# Side-chain swaps in a nanobody against a DUF3846 protein

Target, the DUF3846 domain-containing protein from Holdemanella: MNALILKPNGIYNTVDLNKSHISLDECEQIVEGTVQSVYTIRKLMRKNILVLTNKNRESLNFDNTLYLMDGGQIKDVLKGNILFIKFDNYGDWFGLSKKDINYVKSCIKSKITESGDNNIFYIDC

Starting nanobody, numbered sequentially along the chain: QVKLEESGGGLVQAGGSLRLSCAASGRTEDIEFSGWFRQTPGKERELVAAIFVNGSYKHYADSVKGRFTISRDNAKSTVYLQMNSLKPEDTAVYYCAARLLGGRYYYWGPGTQVTVSS

Predicted structure:
Amino acid sequence: MNALILKPNGIYNTVDLNKSHISLDECEQIVEGTVQSVYTIRKLMRKNILVLTNKNRESLNFDNTLYLMDGGQIKDVLKGNILFIKFDNYGDWFGLSKKDINYVKSCIKSKITESGDNNIFYIDC
Amino acid sequence: QVKLEESGGGLVQAGGSLRLSCAASGRTEDIEFSGWFRQTPGKERELVAAIFVNGSYKHYADSVKGRFTISRDNAKSTVYLQMNSLKPEDTAVYYCAARLLGGRYYYWGPGTQVTVSS
């Protein structure tokens, strides 16, 4: 079971969890600070996939990582390392299966900015 | 840090309804998970229903699906369990439970008795 990370440079990393569970402390190390849950991405929540970000990402000047889109409009921008984990009906946190990782990657899209300088990574809520 | 208090239990005839309430106080803004468990003597507590913050995810045990509804009033920091079509098998002590973001522990209420007579 692996925790999945999307970094600001658009690269995915995985952390092998030698056990199925992941602790809050482990999550805080990954997002580099206090964790905040993002549960507005319906297609992920339906698969029991929780998105974690740094609660203080704005004040820490983290780079943009993932744009949250709703009806063609930017609803929010997640900054810094973005962590994807599994949750169960008891509220416990786990790593993702390979199937879950592939699903997350299939939901996240990219496009080139109108200036042509960078890829933007986004997900429809 | 978080204190939970159930209300609404009691004695009811089979086929009847009850509404349980769970009022939370303390660090209520940190609650990520709320749920209802039940326990009969000699058995482990079983999950009855769970709700994640803002109602984005709900879960029900198979034994209560279609009869029980969990809901949350964020303004009052209160979680409800509407129990309809009650059966004698639903007789138990019902416990409200909460977990903070990624927390290792459940916070528990003291429990409320629900007794369903035939």

All structures and binding effects described here come from computation, and none has been measured.

## The target's N89–Y90 turn and its flanks

The first variant combines Y57G in CDR2 with L101F in CDR3 and is predicted to be very damaging. Binder Y57 originally hydrogen-bonds to target N48 and N89 and rests against F87, while binder L101 meets target V35 and W93. Glycine removes a whole side chain and phenylalanine adds bulk, but the complex cannot be modelled reliably, so neither can be singled out.

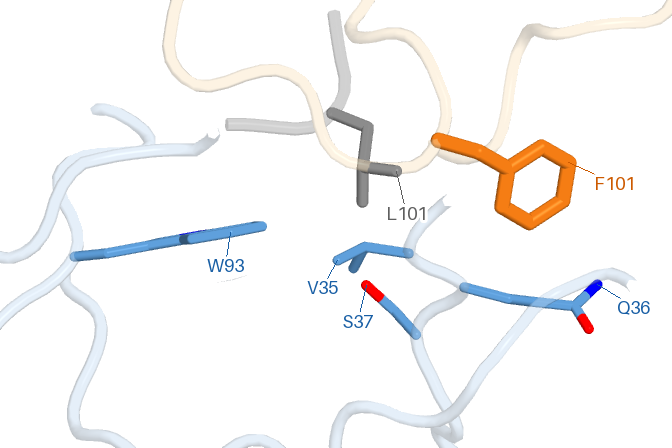
L101F is shown near target V35, Q36, S37 and W93, with the old side chain gray, the new one orange and target residues blue. Only one of the repeated predictions is pictured each time, with dashes for its possible hydrogen bonds; the text follows the consensus of the predictions, so the two can differ.

F33Y in CDR1, together with V53G in CDR2, is expected to enhance affinity. Tyrosine keeps the ring's contacts with target Y90 and G91 and adds a hydrogen bond to the N89 backbone, while glycine gives up most contact with target Y39. The new bond may outweigh the hydrogen bonds that binder Y57 loses, though either swap could be responsible. This variant becomes the current lead.

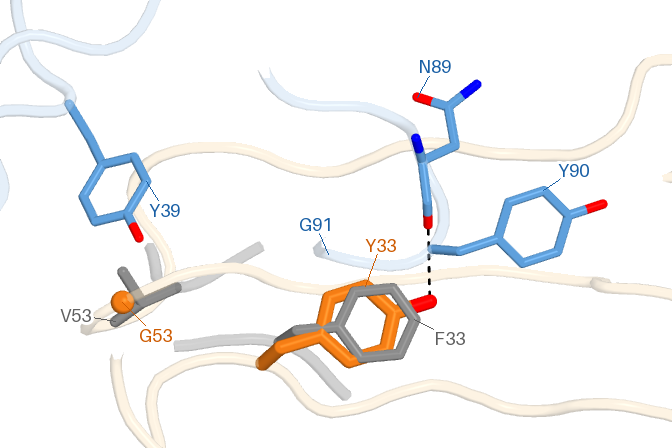
F33Y and V53G are shown with target Y39, N89, Y90 and G91.

Changing the same positions with Y33K and G53M is expected to reduce affinity sharply, and no dependable binding arrangement emerges. Lysine lacks the flat ring that lies against the target's turn, and methionine may crowd target Y39.

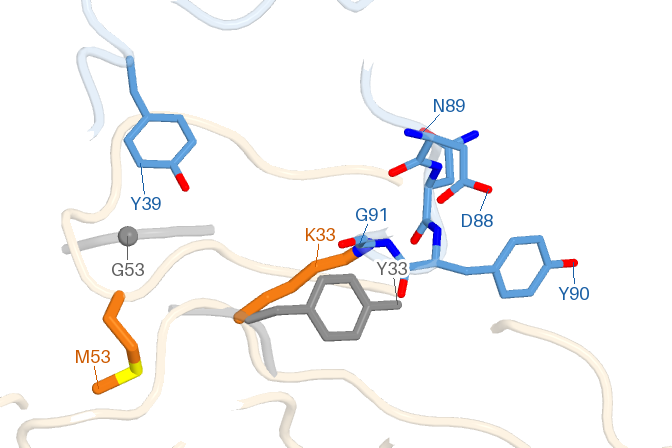
Y33K and G53M are laid onto the earlier pose beside target Y39 and D88–G91.

## The CDR3 edge and the aromatic contacts

The CDR3 swaps G102L and Y106W are predicted to be tolerated, leaving the current lead in place. Leucine reaches target L24, C27 and W93, and its backbone hydrogen-bonds to H21. Tryptophan touches target Y90 but loses tyrosine's bond to that residue's backbone. Gains and losses may cancel.

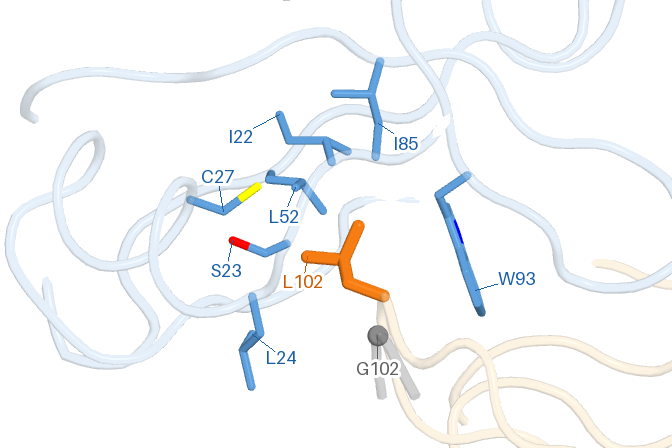
G102L is shown among target L24, C27, W93 and their neighbours.

Y33S with Y57F is predicted to be severely damaging. Serine makes no lasting contact with the target's turn, and phenylalanine keeps target M45 but loses F87. The nanobody shifts, and binder L47, F52 and H59 also lose interactions with the turn, suggesting that one or both tyrosines help position it.

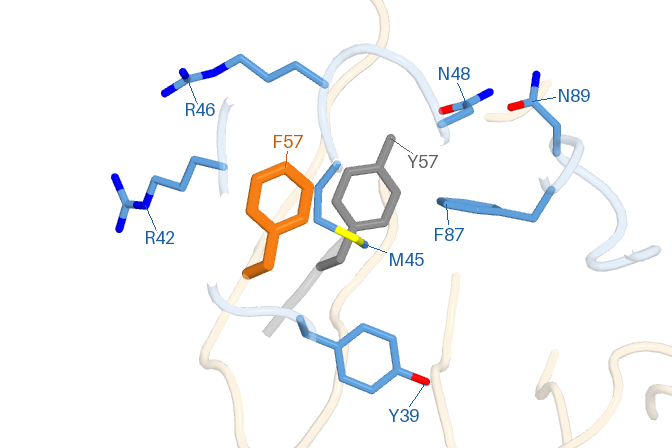
Y57F is shown near target M45, N48, F87 and N89.

Pairing F52Y in CDR2 with Y106F is expected to leave affinity about the same, so neither is carried forward. Binder Y52 retains target Y39 and F87, trades N89 for M45 and G91, and hydrogen-bonds to W93. Binder F106, lacking a hydroxyl, touches target Y90 without bonding to it. One swap may offset the other.

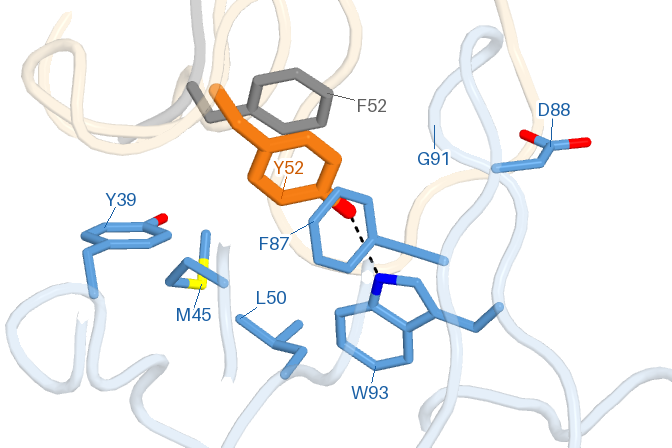
F52Y is shown with target Y39, M45, F87, G91 and W93.

## CDR2 and the surface around target F87

With F52I and G53L, the variant is expected to reduce affinity. Isoleucine still meets target Y39 and F87 but no longer reaches N89, and leucine finds no consistent partner. Binder Y57 loses target M45 and regains its hydrogen bonds to N48 and N89, so those bonds alone do not ensure a better prediction.

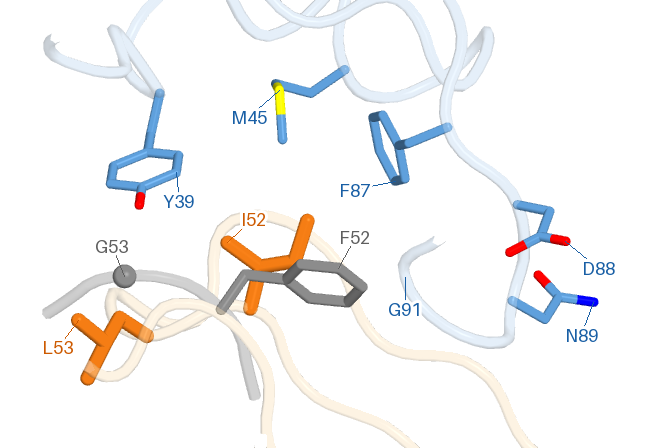
F52I and G53L are shown near target Y39, M45, F87 and N89.

Y33I and Y57V together are predicted to be highly damaging, and the complex has no reliable model. The current lead's tyrosines cover the target's turn and its M45–F87 surface. Short, branched side chains probably cannot span these areas, and isoleucine has no hydroxyl for the target N89 backbone.

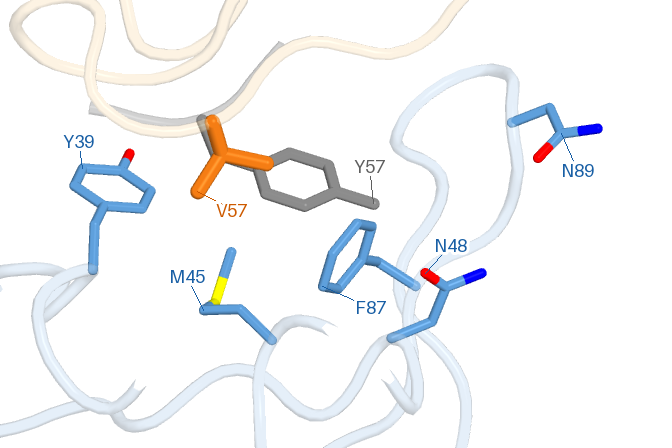
Y57V is shown with target Y39, M45, N48, F87 and N89.

Combining F52I with H59L, also in CDR2, is predicted to be damaging. Isoleucine again loses target N89, while leucine touches that residue but cannot reproduce histidine's hydrogen bond. Both variants containing F52I fall behind, which suggests a preference for a ring at binder position 52, although the swap never appears alone.

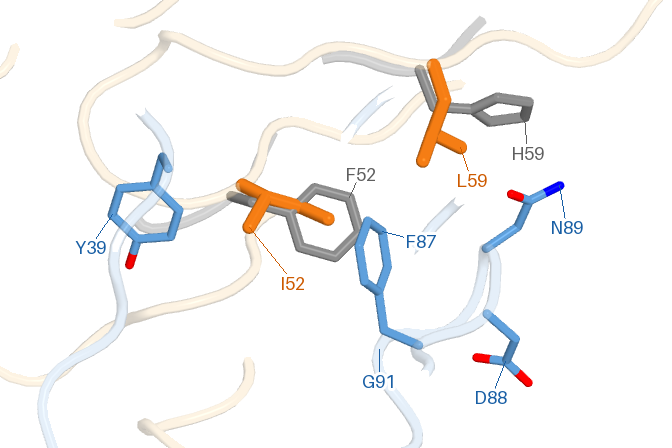
F52I and H59L are shown beside target Y39, F87 and N89.

## The approaches to target Y90 and W93

L101Y with Y106D is expected to reduce affinity. Binder Y101 keeps target W93 but exchanges V35 for L24. Aspartate fails to hold target Y90, and binder R99 loses its close fit against G91 and D92. A negative charge near the target's acidic D92 may contribute.

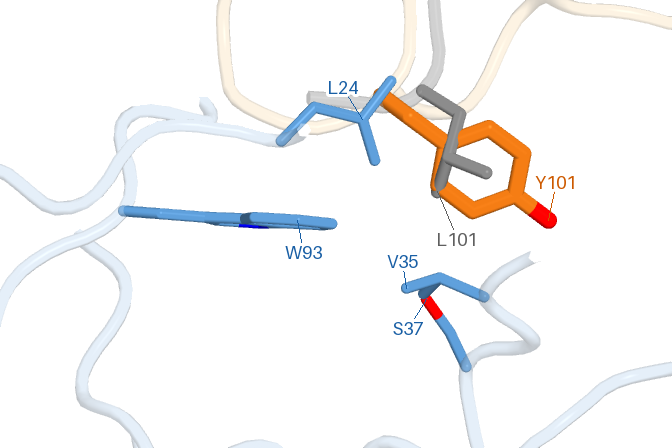
L101Y is shown among target L24, V35, S37 and W93.

A large drop in affinity is predicted for G102D with Y106I. Aspartate places a charge against hydrophobic target L24, and isoleucine touches Y90 without a hydrogen bond. Binder L47, F52 and Y57 also lose contacts with target Y90, N89 and F87, respectively. Variants with W106 or F106 tolerate losing the same bond, so the charge or the missing ring is the likelier cause.

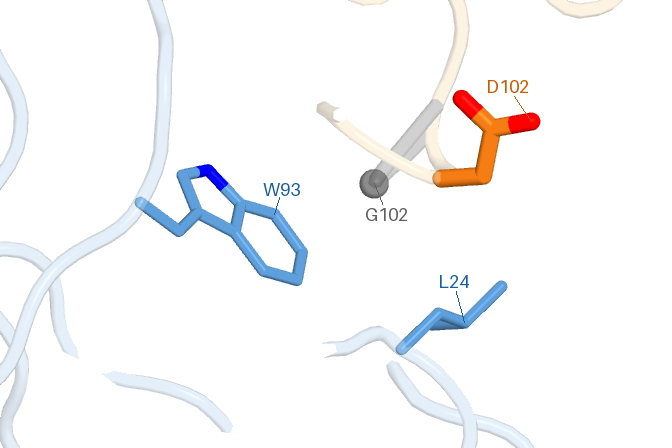
G102D is shown beside target L24 and W93.

The pair A50L, in CDR2, and Y106F is predicted to be very damaging, and the nanobody cannot be placed with confidence. Binder A50 only grazes target N89, yet may have little room to grow. Because Y106F is tolerated alongside F52Y, crowding by leucine is the more plausible explanation.

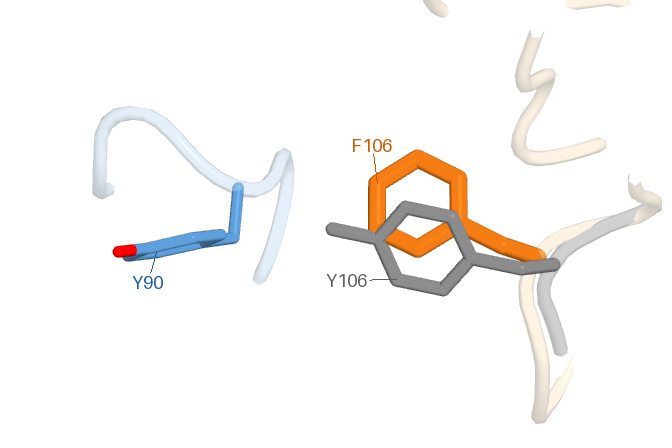
Y106F is laid onto the earlier pose next to target Y90.

## From target Y39 to D92

E32F in CDR1 and R99K in CDR3 are predicted to be tolerated, and the current lead stands. Phenylalanine trades glutamate's hydrogen bonds to target S37 and Y39 for nonpolar contact with Y39, L50, F87, G91 and W93. Lysine preserves the salt bridge to target D92 and the bond to the Y90 backbone. Binder F52 loses target Y39 and binder Y106 loses its hydrogen bond, perhaps offsetting the added packing.

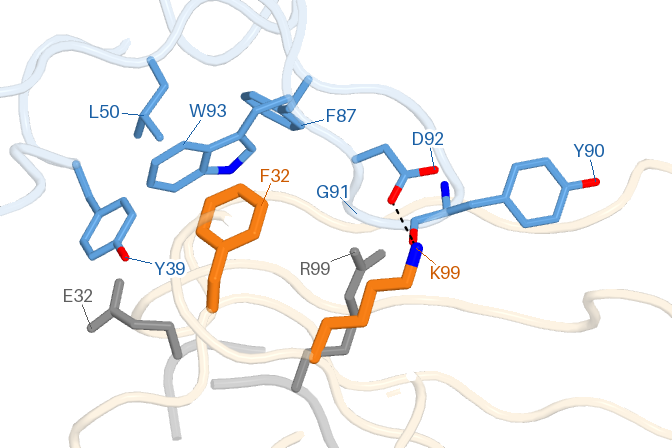
E32F and R99K are shown with target Y39, L50, F87 and Y90–W93.

F52Y with S56A, both in CDR2, is predicted to be advantageous and becomes the current lead. Binder Y52 stays against target F87 and now hydrogen-bonds to the backbones of D88 and G91. Serine only brushes target Y39, whereas nonpolar alanine settles against Y39 and M45. Binder E32 and Y57 also gain bonds to target W93 and N48, respectively. F52Y brings no net gain with Y106F, so the benefit may depend on A56, on retaining Y106, or on both.

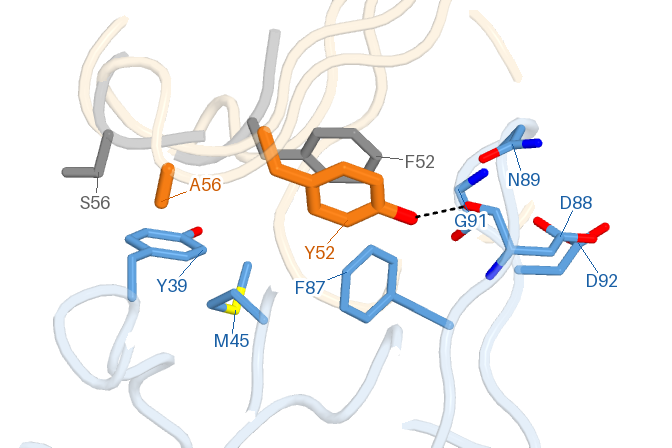
F52Y and S56A are shown with target Y39, M45, F87, D88 and G91.

Little change in affinity is expected from Y33W with R99K, and the pair is not kept. Tryptophan, whose ring NH can donate a hydrogen bond, reproduces tyrosine's contacts with the target's turn, including the N89 backbone bond. Lysine again pairs with target D92. Binder Y52 exchanges its backbone partners for target W93.

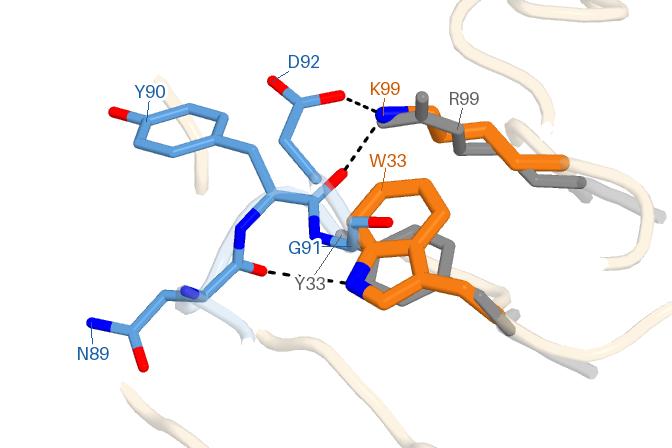
Y33W and R99K are shown beside target N89–D92.

## What the target wants

The best design overall carries F33Y, V53G, F52Y and S56A. Its interface is confidently modelled, and its predicted binding is far better than that of the starting nanobody.

Final sequence: QVKLEESGGGLVQAGGSLRLSCAASGRTEDIEYSGWFRQTPGKERELVAAIYGNGAYKHYADSVKGRFTISRDNAKSTVYLQMNSLKPEDTAVYYCAARLLGGRYYYWGPGTQVTVSS

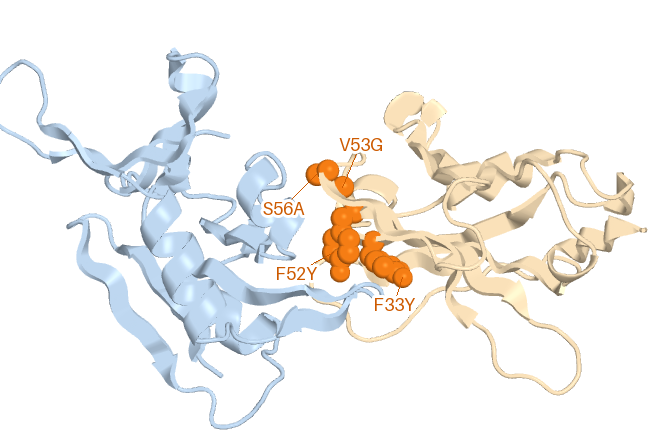
The final complex is shown with the target pale blue, the binder pale orange and the changed side chains as orange spheres.

The predictions favor enclosing the target's F87–W93 segment with aromatic side chains that also donate hydrogen bonds. On the binder, this means tyrosine or tryptophan at 33, tyrosine at 52 and 57, and a ring at 106. Binder H59 bonds to target N89, and framework F37 and L47 support target Y90. Arginine or lysine at binder 99 complements target D92, while binder L101 covers target V35 and W93. Binder position 32 accepts glutamate or phenylalanine.

Small residues appear to suit binder positions 50, 53 and 56. The predictions disfavor bulk at 50 or 53, nonaromatic replacements at 33, 52, 57 or 106, and aspartate at 102 or 106. Because every variant changes two residues, each of these preferences remains an inference.